The starting design is an antibody Fv that sits with its heavy-chain loops against an acidic patch on a transcriptional regulator of the AsnC family. All structures and outcomes described here are computed, and none rests on a binding measurement.

Target sequence: MVVAYVMVKAASGDADRIREAIRDLDGVAEAHIVAGDMDFVVKVDVADPTDVKRVAADGVQAISGVEDTQTYIAMG

Starting design: VH: QVQLVQSGAEVKKPGSSVKVSCKASGYTFTFYKIHWVRQAPGQGLEWIGVIKINDDRLAYNQKFKGRATITADKSTSTAYMELSSLRSEDTAVYYCARKPPGYSSGDDLLFVWGQGTLVTVSS VL: QIQLTQSPSSLSASVGDRVTITCSASSSSSYFYWYQQKPGKAPKAWIYKISNLESGVPSRFSGSGSGTDYTLTISSLQPEDFATYYCQQSESRPATFGGGTKVEIK

The two are predicted to dock like this:
């Protein structure tokens, strides 16, 4: 089991739609709208480290309105 | 490792019901969807439906709407598919399957498969 | 719903032969997949999103697509490639599958 946190930067005006699209992805445990330099914090819970990239790049980044992601794999 | 283990083969009479179980292990059950697919002997595959475990959101192939019921028990990490009003043409191997992480409701690549459950409907 | 017409339904070929299996869709799809199934076993995901090989799939396999026509190619058939291959689309629900192509080794 691997836990990662994906920070998401997105276009303004669509936060609720983007949050629901993130929550619909398999392997997403939590998705929160946040204040600051990033717009969302996403907790990812997957069986294998290579699956983190699938969620961040193939899943989250593919959602319309998502501009960028930064991924932090939990080491403990 | 990620596994889906299904209940054993069943022999049923026309007009009865069958409930197939699918026990998940090796991942956090509530963060993934479970799909159901069947394969009649010597034939291709048919998608039956899907459940999003976390909120019990369901979609069914219209062909099975009204006869198929998909459920899950989060406490046992087990999904179920019940098919009612069985007919001989329902004889098939029934599979549960899970998508890869990062896939949404419109993207139905089935990656992890259960071993299959043969349901035979005969009088 | 999107219909998939897969051909041939079966074929027999020698080890080392180049084998091509085709699948025609009633409308184009980016979400197009291939499965390999051996007798008595569940299908295995084989090629995803038209042309990407799943982990552990030999490089002699390839996938391609143009318009509504999709192919799976085995460049040099091996004995372990005996199986039935199914195409699938998931562009539109319900997800649908082709009728399968049984590959037999002479």
């Amino acid at each position: 089991m691997v836990v990662a946190y994906v920070m998401v930067k997105a276009a303004s005006g669509d936060a609720d739609r983007i949050r629901e699209a993130i929550r619909d992805l398999d392997g997403v445990a939590e998705a929160h709208i946040v204040a600051g330099d990033m717009d969302f914090v996403v907790k990812v819970d997957v069986a294998d480290p290579t699956d983190v990239k699938r969620v961040a790049a193939d899943g989250v980044q593919a959602i319309s309105g998502v501009e960028d992601t930064q991924t932090y794999i939990a080491m403990g | 490792q990620v596994q889906l283990v299904q209940s054993g083969a069943e022999v049923k009479k026309p007009g009865s019901s069958v409930k197939v179980s699918c026990k998940a292990s090796g991942y956090t059950f509530t963060f993934y969807k479970i799909h159901w697919v069947r394969q009649a002997p010597g034939q291709g595959l048919e998608w039956i439906g899907v459940i999003k475990i976390n909120d019990d959101r369901l979609a069914y192939n219209q062909k099975f709407k009204g006869r198929a019921t998909i459920t899950a028990d989060k406490s046992t990490s087990t999904a179920y598919m019940e098919l009612s009003s069985l007919r001989s043409e329902d004889t098939a191997v029934y599979y549960c399957a899970r998508k890869p992480p990062g896939y949404s409701s419109g993207d139905d690549l089935l990656f992890v498969w259960g071993q299959g459950t043969l349901v035979t409907v005969s009088s | 719903q999107i219909q998939l017409t897969q051909s041939p339904s079966s074929l027999s070929a020698s080890v080392g032969d180049r084998v091509t299996i085709t699948c025609s869709a009633s409308s184009s799809s980016s979400y197009f997949y291939w499965y390999q199934q051996k007798p008595g076993k569940a299908p295995k995901a084989w090629i995803y999103k038209i042309s990407n090989l799943e982990s552990g799939v030999p490089s002699r396999f390839s996938g391609s697509g143009s318009g509504t026509d999709y192919t799976l190619t085995i460049s040099s058939l091996q004995p372990e490639d005996f199986a039935t291959y199914y195409c699938q689309q998931s562009e539109s629900r319900p997800a649908t599958f082709g009728g399968g192509t049984k590959v037999e080794i002479k």

Numbering is sequential along each chain. The prefixes H: and L: denote the binder's heavy and light chains, and target residues are unprefixed.

In CDR-H1, H:Thr28, H:Phe31 and H:Tyr32 lie against the target around Gly27 and Asp45. H:Lys33 forms salt bridges with Asp24 and Asp26, and H:Lys52 of CDR-H2 also pairs with Asp24. In CDR-H3, H:Pro101 rests on Val46 and Asp51, H:Gly102 and H:Tyr103 make main-chain hydrogen bonds with Asp26, and H:Ser105 bonds to Asp24.

## Trial 1

H:T28N+H:F31Y changes the CDR-H1 threonine that hydrogen-bonds to Asp45 and the phenylalanine that covers Gly27, Ala29 and Asp45. Predicted binding is stronger, and the variant becomes the parent sequence, the reference for subsequent substitutions. H:Asn28 keeps the Asp45 bond, H:Tyr31 additionally reaches Val28, and H:Tyr103 meets Arg54. This trial alone cannot apportion the gain.

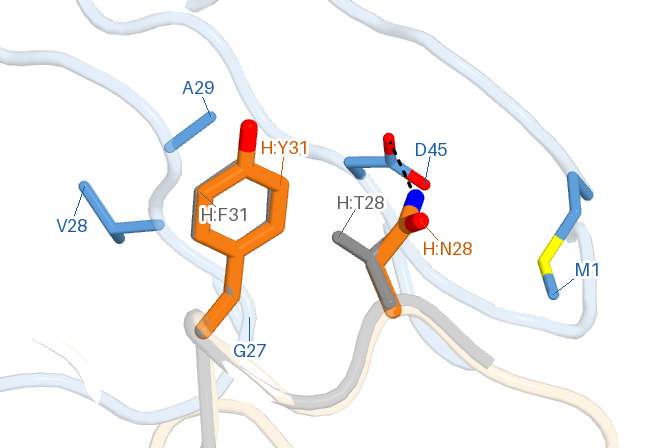
H:T28N+H:F31Y, with old side chains gray, new ones orange, and target residues Met1, Gly27, Val28, Ala29 and Asp45 blue. The close-ups each come from a single predicted structure, whose polar contacts are dashed; the discussion ignores those that don't recur across predictions.

## Trial 2

H:F111E replaces a CDR-H3 phenylalanine that has no persistent target contact. It is expected to enhance affinity and is kept. H:Glu111 forms a salt bridge with the helical residue Arg54, which probably outweighs the loss of H:Tyr103 packing there.

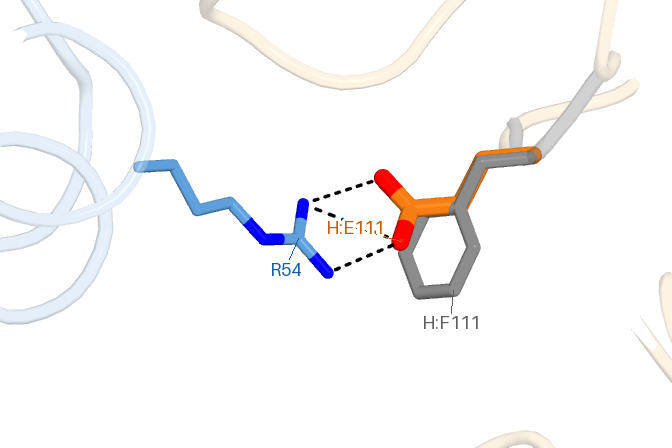
H:F111E with target Arg54.

## Trial 3

H:K33S removes the CDR-H1 lysine paired with Asp24 and Asp26. The substitution is predicted to be beneficial and joins the parent sequence. H:Ser33 hydrogen-bonds to Asp26 through both backbone and side chain, and H:Lys52 gains a salt bridge to Asp26, although H:Pro101 loses contact with Val46. A small hydroxyl may suit this aspartate better while letting the other lysine supply the charge.

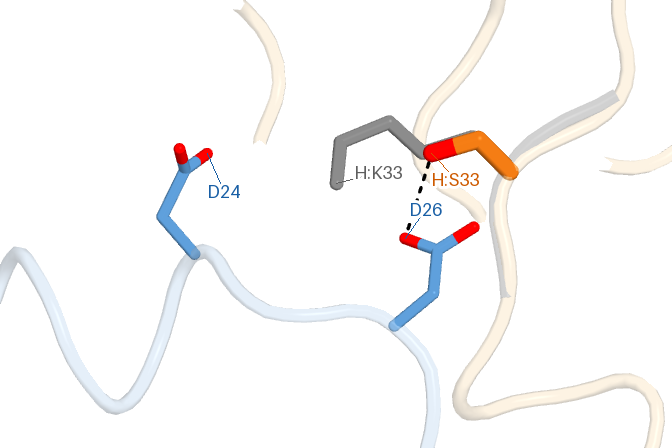
H:K33S with target Asp24 and Asp26.

## Trial 4

H:N28T restores threonine where asparagine touches and hydrogen-bonds to Asp45. The variant is far less likely to bind, by the model, and is dropped. H:Thr28 makes no stable contact, and the pose shifts, moving H:Tyr31 from Gly27, Val28 and Ala29 to Val46. Threonine does bond to Asp45 in the starting design, so its effect apparently depends on the surrounding sequence.

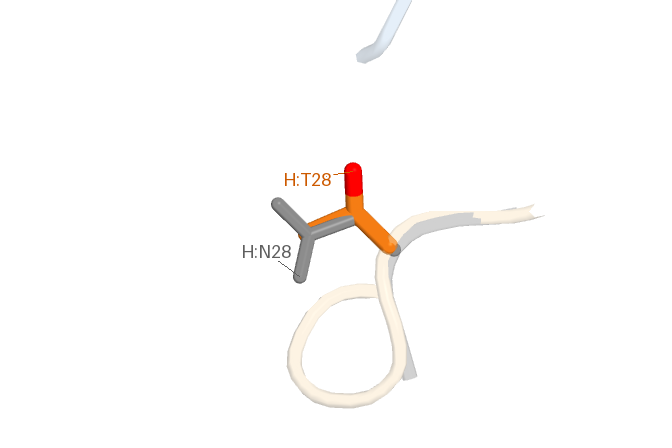
H:N28T, with the parent binder superposed on the variant.

## Trial 5

H:Y31F removes the hydroxyl from the ring lying across Gly27, Val28, Ala29 and Asp45. It is predicted to be neutral, and tyrosine stays. Phenylalanine preserves this packing and the backbone bond to Gly27. The hydroxyl thus seems dispensable, pointing to H:Asn28 as the likelier source of the gain in trial 1.

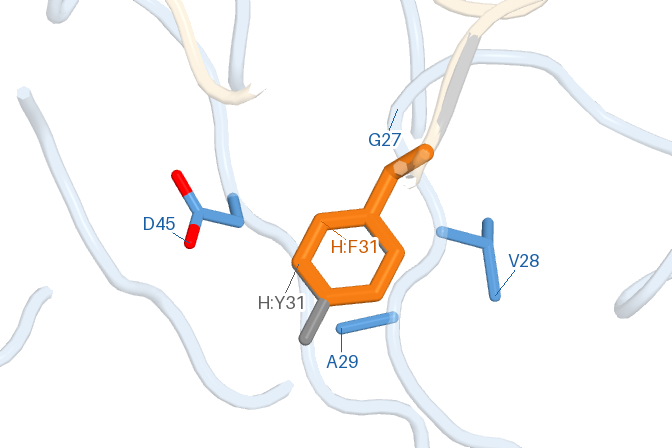
H:Y31F with target Gly27, Val28, Ala29 and Asp45.

## Trial 6

H:N28I puts a hydrophobic residue in place of the asparagine bonded to Asp45. Predicted binding is much weaker, so the parent sequence stands. Isoleucine finds no lasting partner, and H:Tyr31 slides toward Val46 and Ala47 as the pose shifts. Losing a hydrogen-bond donor probably unseats this end of CDR-H1.

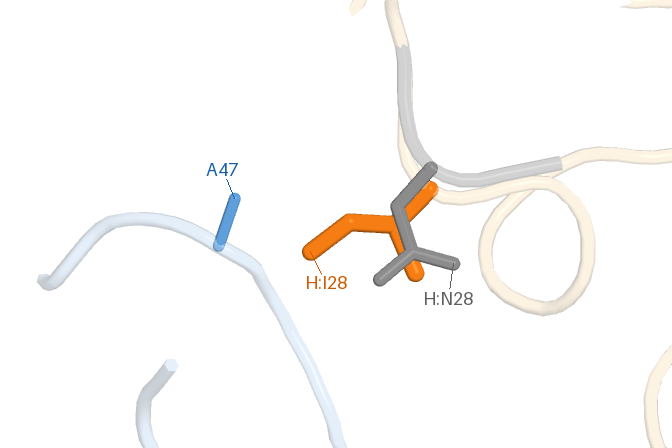
H:N28I with target Ala47, the parent binder superposed on the variant.

## Trial 7

H:N28T+H:D56G alters the same Asp45 partner together with a CDR-H2 aspartate that lacks regular target contact. The pair is expected to reduce affinity greatly and is discarded. Neither new residue engages the target, and the pose shifts much as in trial 4, so H:N28T alone could account for the loss.

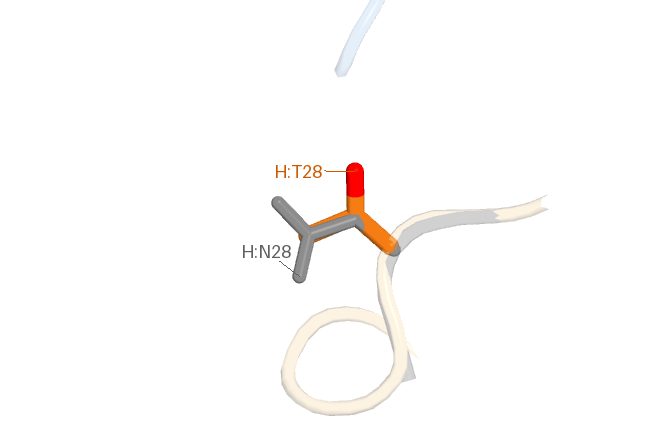
The H:N28T site, with the parent binder superposed on the variant.

## Trial 8

H:Y27F+H:Y103A changes a CDR-H1 tyrosine that grazes Met1 and Ala47 and a CDR-H3 tyrosine whose backbone bonds to Asp26. By the model, this variant is more likely to bind, and both substitutions carry forward. The new residues keep those contacts, while H:Pro101 loses packing against Arg54. The contacts do not explain the gain, and neither substitution can be credited separately.

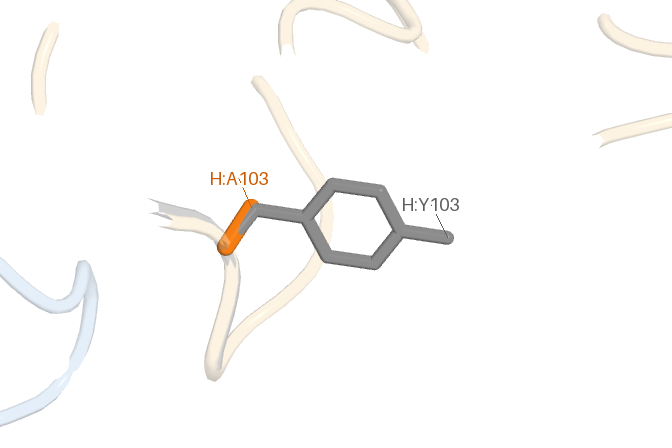
The H:Y103A site in close-up.

## Trial 9

H:S104A removes a hydroxyl from a CDR-H3 residue in marginal contact with Asp24 and Leu25. Predicted binding is essentially unchanged, and serine is retained. Alanine brushes the same residues, suggesting that the hydroxyl contributes little.

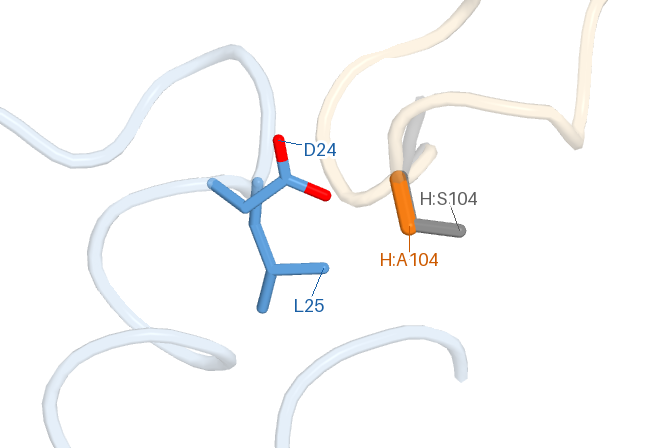
H:S104A with target Asp24 and Leu25.

## Trial 10

H:P101K replaces the CDR-H3 proline, which in the current parent sequence rests on Val46 and Asp51. It is predicted to be strongly deleterious and is not kept. No reliable pose emerges. Although lysine might pair with Asp51, it probably cannot reproduce the compact fit or backbone restraint of proline.

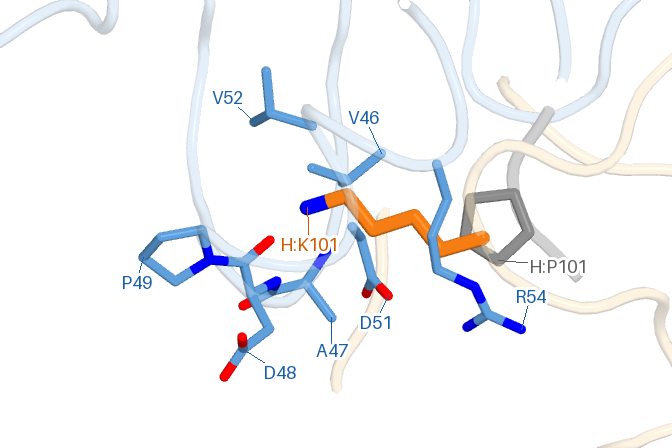
H:P101K overlaid on the parent complex, with target residues including Val46, Asp51 and Arg54.

## Trial 11

H:G102E+H:A103I enlarges both CDR-H3 residues that bond to the Asp26 backbone. Predicted binding is far weaker, and both are left as they were. The binder cannot be placed with confidence. Added bulk, or negative charge near Asp26, may obstruct the main-chain pairing, but the two substitutions cannot be separated here.

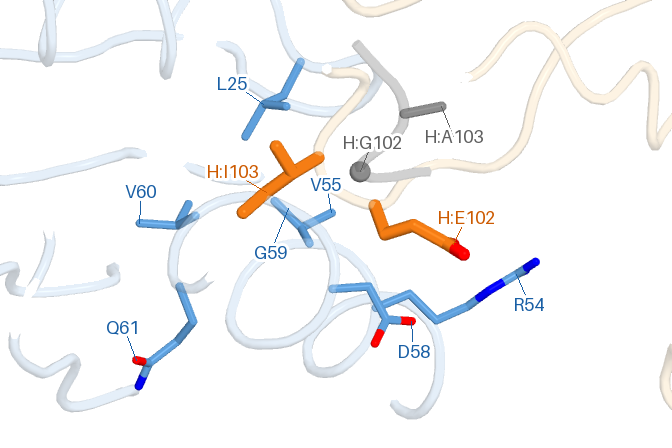
H:G102E+H:A103I overlaid on the parent complex, with target residues including Leu25, Arg54, Val55 and Asp58.

## Trial 12

H:N28R exchanges the amide bonded to Asp45 for a long, positive side chain. Affinity is expected to stay about the same, and asparagine remains. H:Arg28 lies against Asp45 and forms a salt bridge with it. Set beside threonine and isoleucine, this suggests that keeping a polar link to Asp45 matters more than charge.

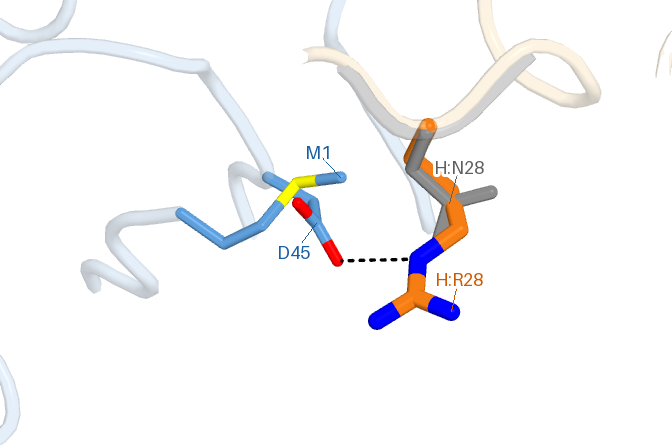
H:N28R with target Met1 and Asp45.

## Trial 13

H:Y31E puts a carboxylate in place of the ring covering Gly27, Val28, Ala29 and Asp45. The model finds the variant much less likely to bind, and it is set aside. The binder adopts a different pose in which H:Glu31 has no consistent contact. Lost aromatic packing and repulsion from Asp45 are both plausible causes.

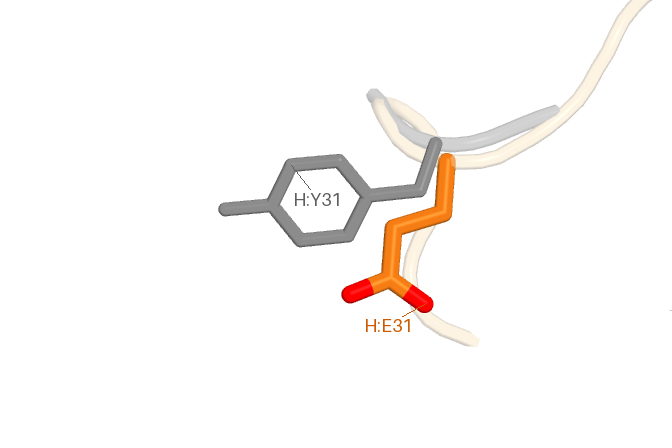
H:Y31E, with the parent binder superposed on the variant.

## Trial 14

H:P101R introduces arginine where proline meets Val46 and Asp51. A large reduction in affinity is expected, so proline stays. As with lysine, the pose is uncertain, and a long cation may fit poorly so near Arg54.

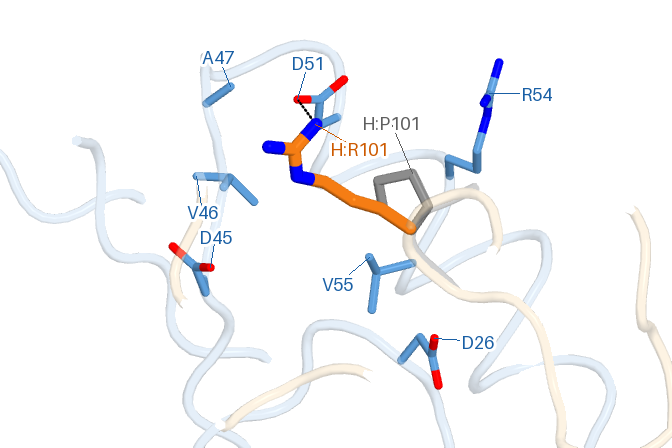
H:P101R with target residues including Val46, Asp51 and Arg54.

## Trial 15

H:P101G removes the ring that contacts Val46 and Asp51. The substitution is predicted to be highly deleterious and is rejected. No dependable pose is found. Since glycine adds neither bulk nor charge, loss of proline's shape and rigidity is the simplest explanation covering all three replacements.

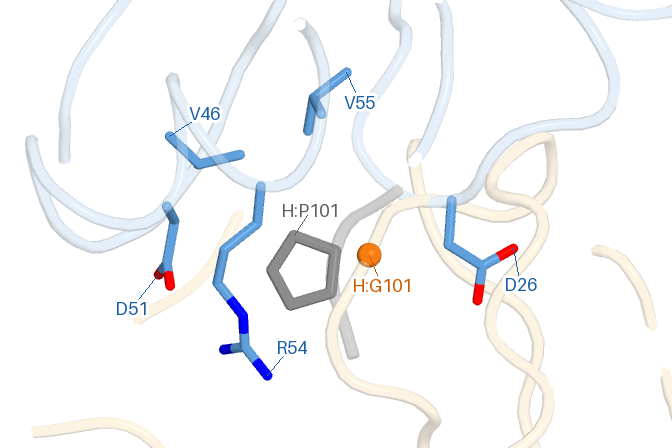
H:P101G overlaid on the parent complex, with target residues including Asp26, Val46 and Asp51.

## Trial 16

H:G26V+H:G102T adds branched side chains to a CDR-H1 glycine that skims Met1 and Ala47 and to the CDR-H3 glycine bonded to Asp26. Predicted binding is much weaker, and neither is adopted. The model settles on no clear pose. Crowding or backbone strain at either site could be responsible.

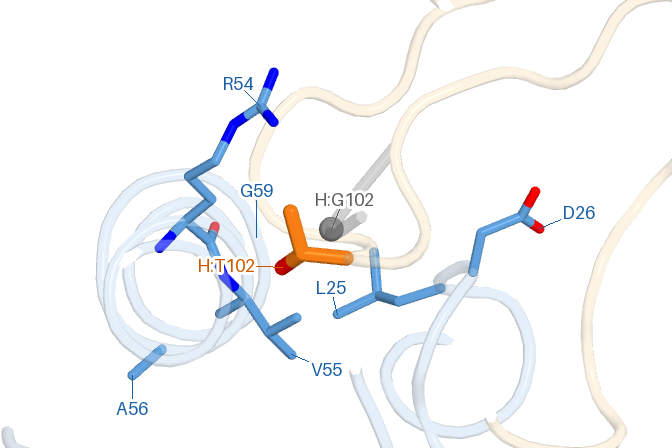
H:G102T overlaid on the parent complex, with target residues including Leu25, Asp26 and Val55.

## Trial 17

H:G102S adds a small side chain to the glycine paired with the Asp26 backbone. The variant is far less likely to bind, by the model, and glycine is kept. Again no trustworthy pose results. The position probably lacks room for a side chain or requires backbone angles that favor glycine, which could also explain trials 11 and 16.

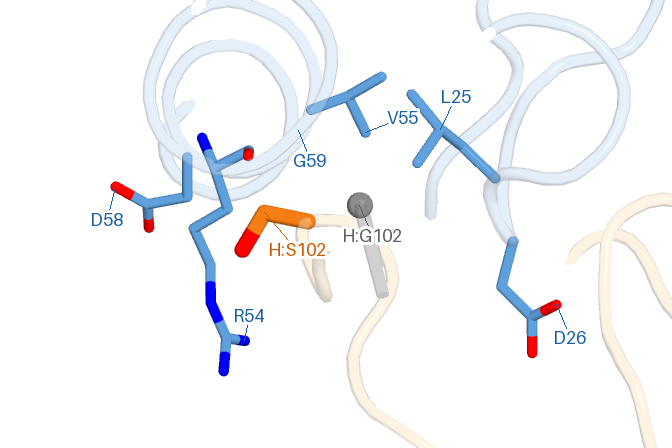
H:G102S overlaid on the parent complex, with target residues including Leu25, Asp26, Arg54 and Val55.

## Final design and target preferences

The best design is that of trial 8, carrying H:Y27F+H:T28N+H:F31Y+H:K33S+H:Y103A+H:F111E. Its predicted binding is much stronger than that of the starting design, and its interface is modelled with confidence.

Final design: VH: QVQLVQSGAEVKKPGSSVKVSCKASGFNFTYYSIHWVRQAPGQGLEWIGVIKINDDRLAYNQKFKGRATITADKSTSTAYMELSSLRSEDTAVYYCARKPPGASSGDDLLEVWGQGTLVTVSS VL: QIQLTQSPSSLSASVGDRVTITCSASSSSSYFYWYQQKPGKAPKAWIYKISNLESGVPSRFSGSGSGTDYTLTISSLQPEDFATYYCQQSESRPATFGGGTKVEIK

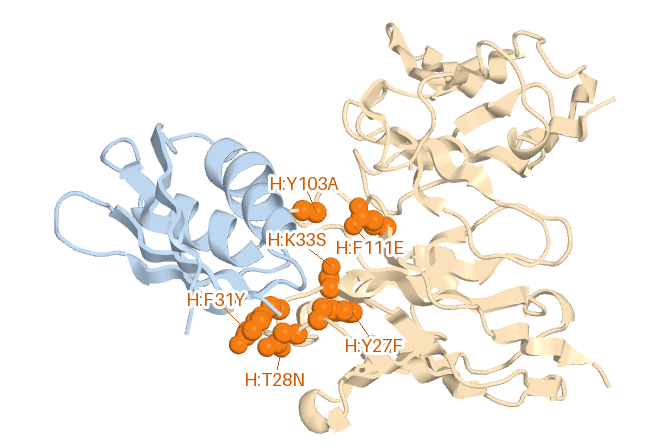
The whole final complex, with the target pale blue, the binder pale orange, and side chains that differ from the start as orange spheres.

The predictions favor a binder that grips the target from Asp24 to Ala29 and also holds Asp45 and Arg54. In CDR-H1, this means asparagine or arginine at H:28 to reach Asp45, an aromatic ring at H:31, and serine rather than lysine at H:33 to bond with Asp26. In CDR-H3, it means H:Pro101 against Val46 and Asp51, H:Gly102 along the Asp26 backbone, and H:Glu111 opposite Arg54. Alanine suffices at H:103 and H:104.

The final interface also includes H:Tyr32 on Asp26 and Gly27, H:Lys52 paired with Asp26, and H:Arg57 and H:Ser105 at Asp24, although no trial varies them.

The predictions argue against threonine or isoleucine at H:28, glutamate at H:31, and replacing H:Pro101 or H:Gly102. Although the site is acidic, extra positive charge brings no predicted benefit where it is tried, and loop shape and well-placed polar contacts appear to matter more.